Substitutions in a nanobody against translation initiation factor IF-1

The target, translation initiation factor IF-1: MPKDDSIEVEGTVMEPLPNAMFRVVLDNGHKVLAHISGKMRMHFIRILPGDKVKVELSPYDLTRGRITYRAK

The starting nanobody: QVQLVESGGGLAQAGGSLRLSCAASGRTSNILTVAWFRQPPGKEREFVAAGWVDGPTTYYADSVKGRFTISRDNAKNTVYLQMNSLKPEDTAVYYCAASAQVDDSELNREIYWGQGTQVTVSS

Here is the predicted structure of the unmutated complex.
Amino acid sequence: MPKDDSIEVEGTVMEPLPNAMFRVVLDNGHKVLAHISGKMRMHFIRILPGDKVKVELSPYDLTRGRITYRAK
Amino acid sequence: QVQLVESGGGLAQAGGSLRLSCAASGRTSNILTVAWFRQPPGKEREFVAAGWVDGPTTYYADSVKGRFTISRDNAKNTVYLQMNSLKPEDTAVYYCAASAQVDDSELNREIYWGQGTQVTVSS
């Protein structure tokens, strides 16, 4: 299957931040700032501290990303 | 407040190797991540490799995985791109980039770019 160039990682949500952002600690220990994906927003997914998430990192700035999945 | 200067580009034969360097100066202690991008002739700039300055984790575009290696020497504030098994498709201007924390705010980032170094791979 073709692969896209997105950088997908896993992490744990630490806290909400201003401007609908979240601080996420990745499994490698690094902290990133991430927003919720539009698809998740349209399904009214709420993100809470402690949630396990998948984040798509920006190749232009690995400290920024988009939350694309929340584990139950 | 960060300056990046690439070097090491040039002409290579297909199958050959080159090593690019990116020297950082200025407020280098604020740098969080480093990356290489490239712009092939007539195309948009594209991602090549990226990594964190204080950890071993690195990421690569699928087109270069297994052939290119990003590394760094934090004592010298220098980022490297080892390019092996070069292909004519790797011909591009290669740019070093860094994401840095702006003073006094962990929410603000600045992205700095070098001026680029030309890599040309002939068949």
């Amino acid at each position: 299957m073709p692969k896209d160039d997105s950088i997908e990682v896993e992490g744990t949500v630490m806290e909400p931040l201003p401007n609908a952002m979240f601080r996420v600690v990745l499994d490698n220990g690094h902290k990133v700032l991430a927003h919720i994906s539009g698809k998740m927003r349209m399904h009214f997914i709420r993100i809470l501290p402690g949630d396990k998430v998948k984040v798509e990192l920006s190749p232009y700035d690995l400290t920024r990303g988009r939350i694309t999945y929340r584990a139950k | 407040q960060v300056q990046l200067v690439e070097s090491g580009g040039g002409l290579a034969q297909a199958g050959g190797s080159l090593r690019l360097s990116c020297a950082a100066s200025g407020r280098t202690s604020n740098i969080l991540t480093v990356a290489w991008f490239r712009q092939p002739p007539g195309k948009e700039r594209e991602f090549v490799a990226a990594g964190w300055v204080d950890g071993p984790t690195t990421y690569y575009a699928d087109s270069v995985k297994g052939r290119f290696t990003i590394s760094r020497d934090n004592a010298k504030n220098t980022v490297y791109l080892q390019m092996n098994s070069l292909k004519p498709e790797d011909t591009a201007v290669y740019y070093c980039a860094a994401s840095a924390q702006v003073d006094d705010s962990e929410l603000n980032r600045e992205i700095y770019w070098g001026q680029g170094t030309q890599v040309t791979v002939s068949s």

Residues are numbered sequentially along each chain, not by an antibody scheme. All structures and outcomes here are a model's predictions, and none has been verified by measurement.

The site centres on a target loop running from Pro59 to Thr63. Beside it are a hydrophobic patch formed by the target's Ile7, Val9 and Leu57, and a stretch of surface carrying its Leu17, Arg23, Leu33 and Arg64. At the start, the nanobody's CDR1 and CDR2 gather around target Leu62, its framework covers target Pro59 and Tyr60, and its CDR3 reaches from target Asp61 to Arg23. Each mutant is made from, and compared with, the best design so far.

The first mutant, Asp54Ser/Tyr59Asp/Leu107Tyr/Arg109Thr, comes out far behind in the prediction. The model cannot place it reliably, so only the old contacts offer clues. Binder Tyr59 in CDR2 covers the target's hydrophobic patch and Leu62, where a charged aspartate is plausibly unwelcome, though any of the four substitutions could contribute.

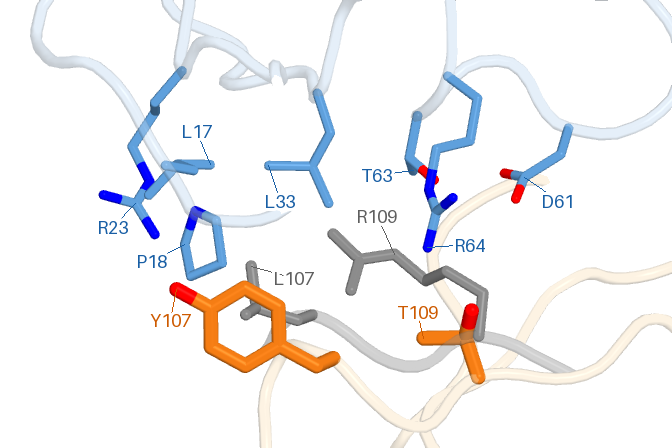
Leu107Tyr and Arg109Thr, laid onto the earlier pose near target Leu17, Leu33, Thr63 and Arg64, with old side chains gray, new ones orange and target residues blue. Each close-up shows one of several predicted models, with close polar atoms joined by dashes; a bond that most other predictions lack is treated as absent in the text.

With Tyr59Trp alone, predicted binding is weaker. Again no dependable pose emerges. Tryptophan is still aromatic, so its larger ring system may simply fit poorly where tyrosine lies against target Ile7, Val9, Leu57 and Leu62.

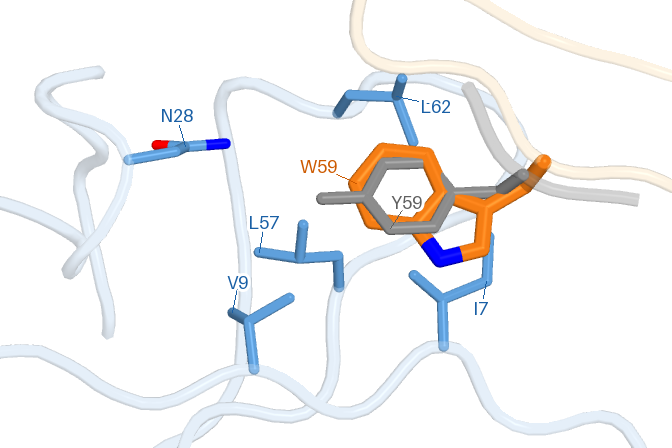
Tyr59Trp beside target Ile7, Val9, Leu57 and Leu62.

Thr33Ile/Trp52Val/Leu107Met/Arg109Ile scores far below the starting design. Its position on the target is uncertain. It gives up the CDR2 ring that meets target His30, Val32, Leu62 and Thr63, and the CDR3 arginine that hydrogen-bonds to Thr63. Small or nonpolar replacements may be unable to do those jobs.

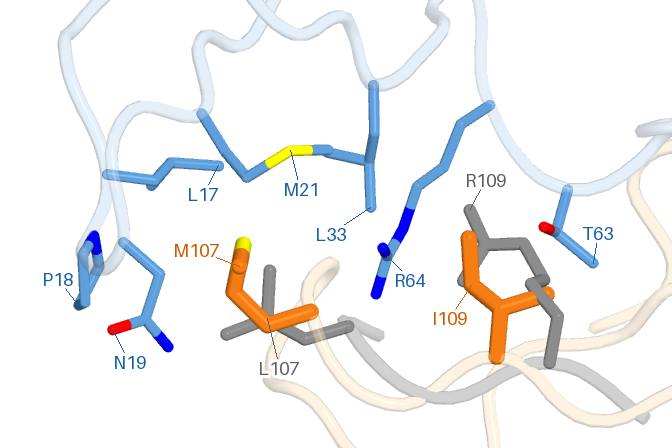
Leu107Met and Arg109Ile near target Leu17, Leu33, Thr63 and Arg64.

Leu107Asp leaves the prediction essentially unchanged. The CDR3 leucine touches target Leu17, Pro18 and Leu33. Aspartate keeps Leu33 and the backbone hydrogen bond to target Arg64, and trades the rest for a salt bridge with target Arg23. The exchange seems about even, and the leucine stays.

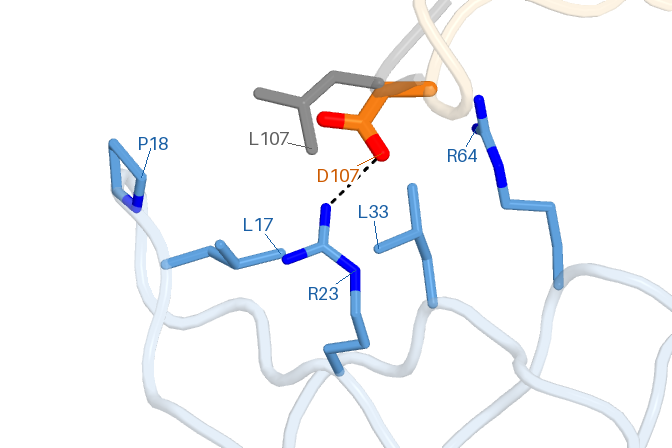
Leu107Asp among target Leu17, Pro18, Arg23, Leu33 and Arg64.

Leu107Phe brings a predicted gain and becomes the best design so far. The ring rests on target Leu17 and Leu33, lets go of Pro18 and preserves the backbone bond to Arg64. Nearby, binder Arg109 gains a salt bridge with target Asp61. A broader hydrophobic face may seat CDR3 more favorably.

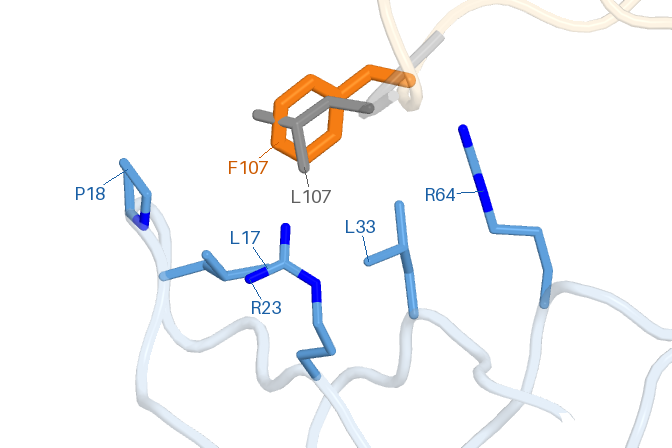
Leu107Phe with target Leu17, Pro18, Leu33 and Arg64.

Thr33Ser/Trp52Tyr/Asp54Val/Arg109His comes out ahead in the prediction, and all four substitutions are carried forward. Binder Ser33 and Tyr52 each add a hydrogen bond to the backbone of target Leu62, although the tyrosine loses tryptophan's contacts with target Val32 and Thr63. Binder Val54 only grazes target His30, as the aspartate did.

In CDR3, His109 replaces the salt bridge to target Asp61 with a hydrogen bond, keeps the bond to Thr63 and lies against Arg64. Being mostly neutral, it probably eases the repulsion between two arginines. Binder Glu106 also gains a backbone bond to target Arg64, while binder Thr57 loses a bond to target Asn28. The credit belongs to the set.

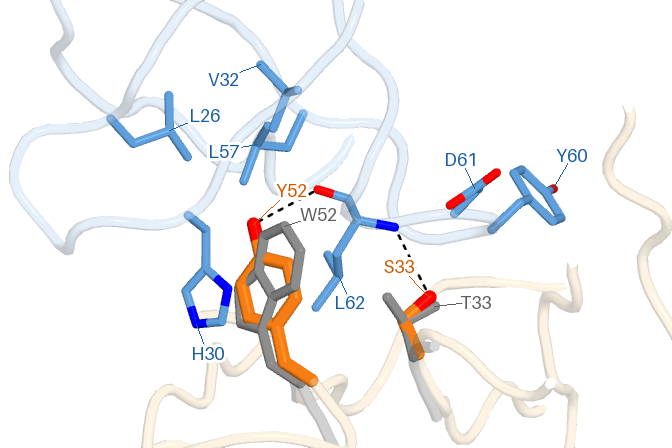
Trp52Tyr and Thr33Ser around target His30, Val32 and Leu62.

Ser33Thr/Val54Ser/His109Arg/Ile111Thr is less likely to bind, by the model. Binder Thr33 lacks serine's bond to the target Leu62 backbone, and Thr111 retains little of isoleucine's contact with target Tyr60. Arg109 recovers its salt bridge but again brings positive charge close to target Arg64, and binder Glu106 loses its backbone bond there. Undoing those earlier changes may explain the decline.

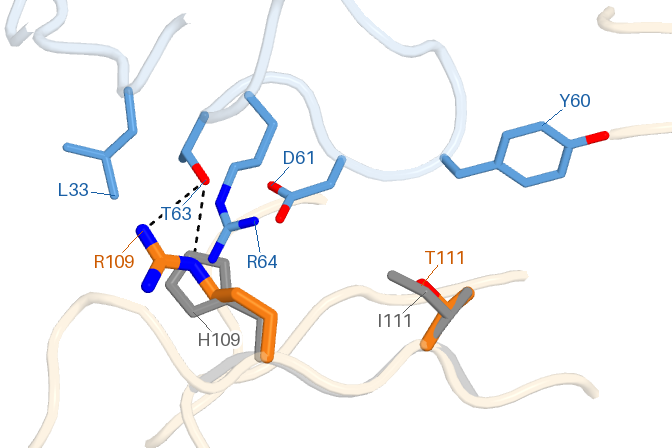
His109Arg and Ile111Thr near target Tyr60, Asp61, Thr63 and Arg64.

Leu32Asn, in CDR1, is a predicted loss. Both side chains touch target Thr63, but binder His109 shifts its packing from target Arg64 to Thr63, and binder Glu106 loses its backbone bond to Arg64. The nonpolar leucine may help hold the neighboring CDR3 in place.

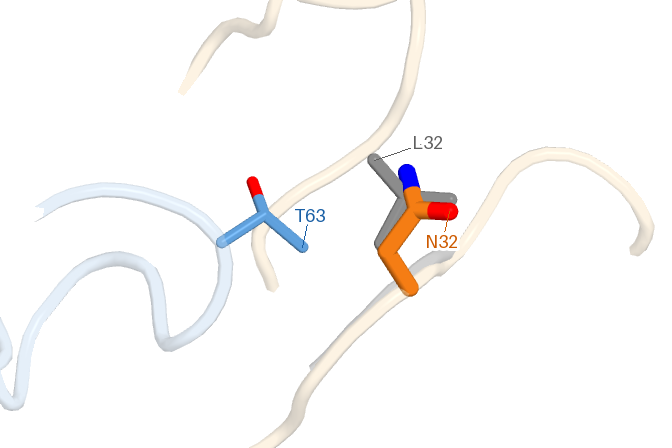
Leu32Asn next to target Thr63.

For Ala35Asn/Gly51Glu/Ser99Ala/Phe107Leu, predicted binding is much weaker. Binder Asn35 adds hydrogen bonds to the backbone of target Pro59 and Tyr60, while Glu51 hardly reaches the target. Binder Ala99 drops a hydrogen bond to target Asp61, and Leu107 loses the contact with target Leu33. Reversing the favorable phenylalanine substitution probably contributes, but the contacts do not explain so large a fall.

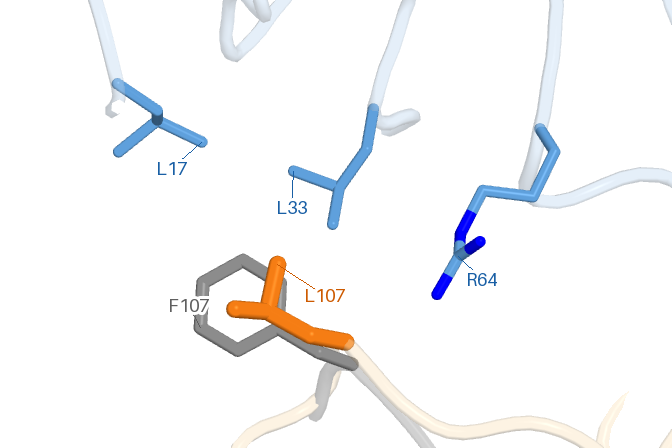
Phe107Leu near target Leu17, Leu33 and Arg64.

Ser99Ala by itself scores level with the best design so far. This CDR3 residue still touches target Asp61 without its hydroxyl, so the hydrogen bond appears dispensable and is unlikely to explain the previous result alone. The substitution is not adopted here.

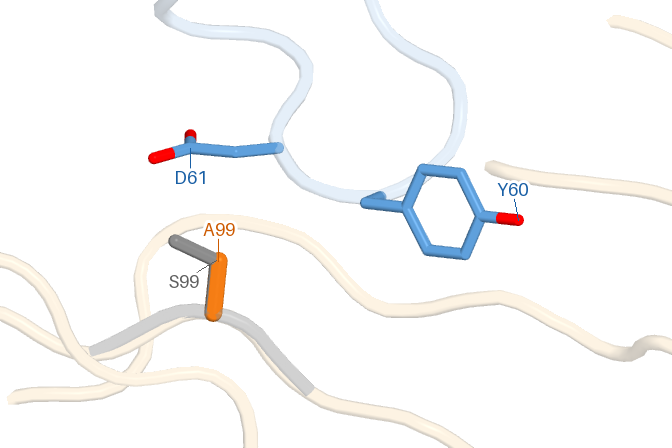
Ser99Ala beside target Tyr60 and Asp61.

Val54Asp/Ser105Asp/Phe107Asp/His109Arg falls far behind in the prediction. Binder positions 54 and 105 have little or no target contact before or after. Asp107 loses target Leu33 and, this time, forms no compensating salt bridge with Arg23. Arg109 again pairs with target Asp61 but sits near the like-charged Arg64, and binder Glu106 loses its backbone bond. These CDR3 changes are the likeliest causes.

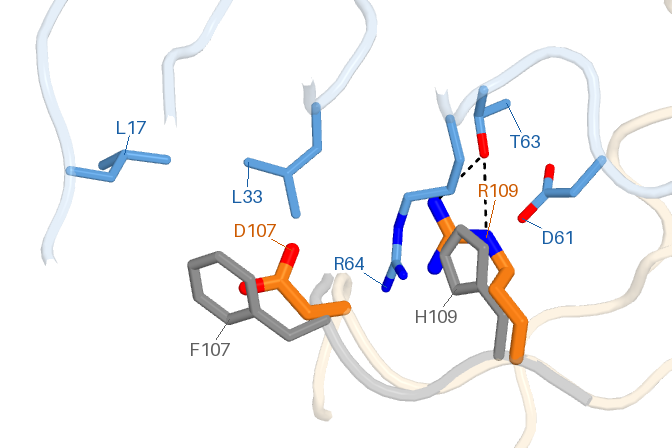
His109Arg and Phe107Asp with target Leu33, Asp61, Thr63 and Arg64.

Gly51Arg/Tyr59Phe/Ser99Ala/Asp103Gly is more likely to bind, by the model, and becomes the best design so far. Binder Phe59 keeps tyrosine's contacts with target Ile7, Val9, Leu57 and Leu62. It gives up a hydrogen bond that the tyrosine had been making to target Asn28, and binder Thr57 now leans on that residue. Arg51 scarcely meets the target, Gly103 has no lasting contact, and Ala99 made no difference alone. A fully nonpolar ring may suit the patch, but the contacts do not reveal the source of the gain.

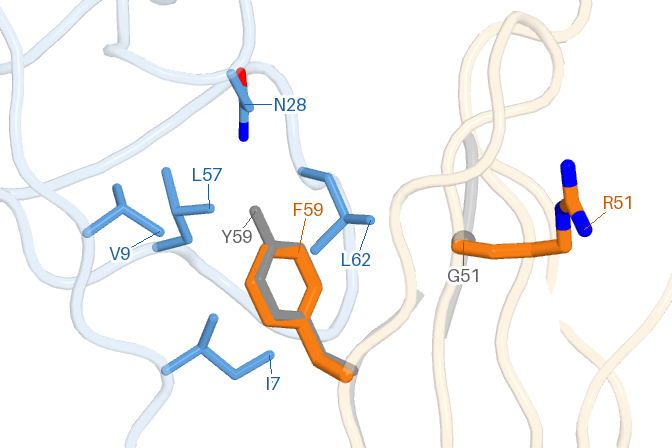
Tyr59Phe and Gly51Arg with target Ile7, Val9, Asn28, Leu57 and Leu62.

Tyr52Leu/Thr57Ile/Phe59Leu/Ile111Phe produces a large predicted loss. Binder Leu52 cannot hydrogen-bond to the target Leu62 backbone, and Leu59 reaches only Ile7 of the hydrophobic patch. Binder Ile57 moves from target Asn28 to His30 and Leu57, and Phe111 settles against target Tyr60, but bonds to target His30 and Thr63 disappear elsewhere. Hydrophobicity alone seems a poor replacement for the shape and reach of the CDR2 rings.

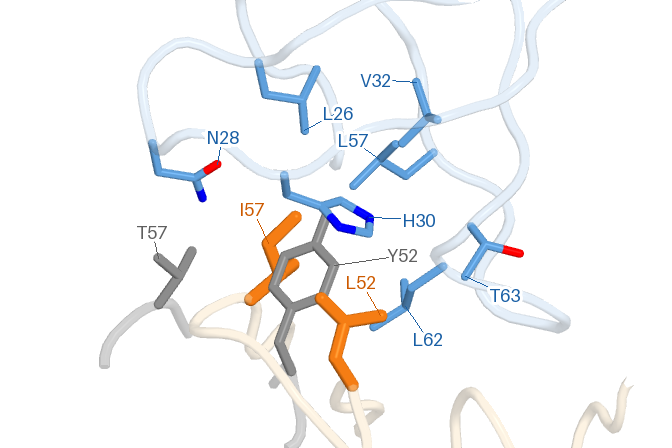
Tyr52Leu and Thr57Ile near target Asn28, His30, Leu57 and Leu62.

Tyr52Arg/Thr57Met/Phe59Gly/Ala99Gly also scores far below the best design so far. The model finds no convincing arrangement for the complex. Glycine leaves nothing to cover the target's hydrophobic patch, and arginine would bring a charge beside target Leu62, either of which could be costly.

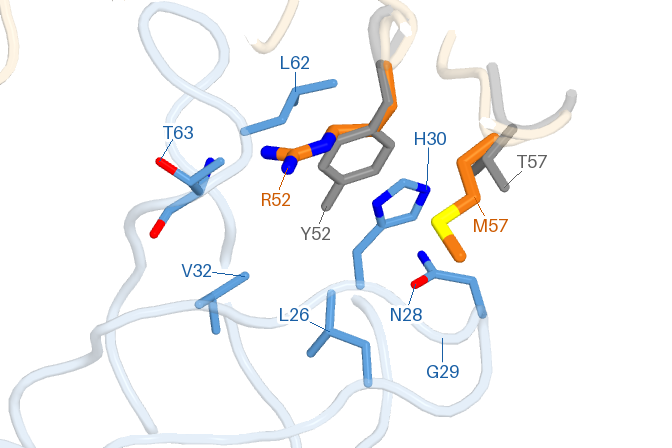
Tyr52Arg and Thr57Met, laid onto the earlier pose near target Asn28, His30 and Leu62.

With Ser33Tyr/Ala35Ile/Asn108Asp/Ile111Arg, the model makes binding much less likely. Locally, contacts grow: binder Tyr33 keeps the bond to target Leu62 and reaches Asp61, Ile35 meets Leu62, and Arg111 bonds to the target Tyr60 backbone, although Asp108 drifts out of contact. Elsewhere, binder Leu32, Ala50 and Phe59 part from target Thr63, Leu62 and Leu57, respectively. The added bulk may wedge the surfaces apart.

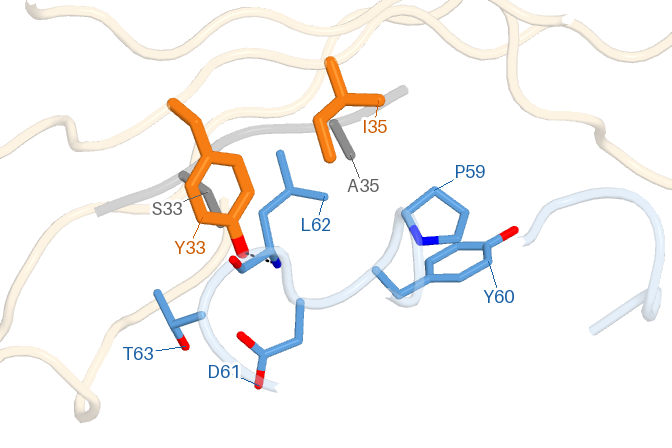
Ser33Tyr and Ala35Ile along the target loop from Pro59 to Thr63.

Tyr52Gln/Phe59Met/Glu106Gln/Asn108Glu comes out far behind in the prediction. There is no trustworthy pose to inspect. It removes both CDR2 rings and the charge with which binder Glu106 pairs with target Arg23, and these possible causes cannot be separated.

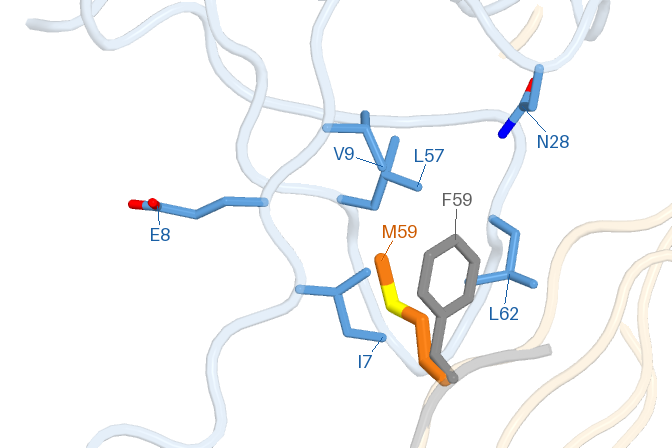
Phe59Met, laid onto the earlier pose beside target Ile7, Val9, Leu57 and Leu62.

The best design overall carries Thr33Ser/Gly51Arg/Trp52Tyr/Asp54Val/Tyr59Phe/Ser99Ala/Asp103Gly/Leu107Phe/Arg109His. It scores far above the start in the prediction, and the model is confident of its interface.

Its sequence is: QVQLVESGGGLAQAGGSLRLSCAASGRTSNILSVAWFRQPPGKEREFVAARYVVGPTTFYADSVKGRFTISRDNAKNTVYLQMNSLKPEDTAVYYCAAAAQVGDSEFNHEIYWGQGTQVTVSS

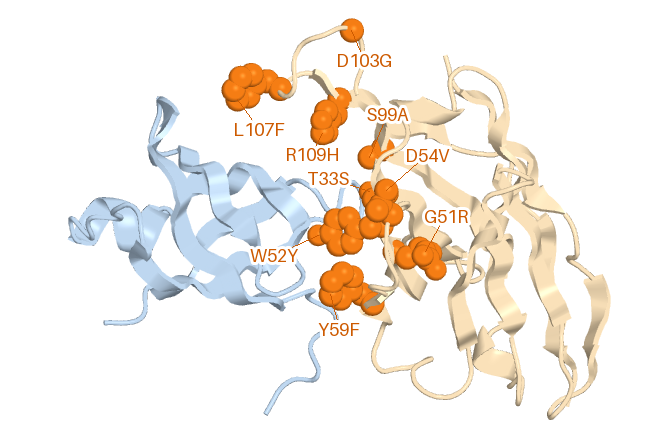
The final complex, with the target pale blue, the binder pale orange and side chains that differ from the start as orange spheres.

The predictions favor a binder that wraps closely around the target's Pro59 to Thr63 loop. Small residues at binder positions 33, 35 and 50 seem to leave it room, while Ser33 and Tyr52 hydrogen-bond to the backbone of target Leu62. The target's hydrophobic patch appears to prefer a single aromatic ring at binder position 59. Framework Phe37, Phe47 and Trp113 cover target Pro59 and Tyr60, though they were never varied.

In CDR3, the predictions favor phenylalanine at 107 against target Leu33, and sets containing histidine at 109 among target Asp61, Thr63 and Arg64. Binder Glu106 pairs with target Arg23 in the final model, and position 99 accepts serine or alanine. In CDR1, leucine is preferred to asparagine at 32. The main things to avoid are tryptophan at 59 and, on the evidence of combined substitutions, removing the CDR2 rings, crowding the target loop and placing positive charge beside target Arg64.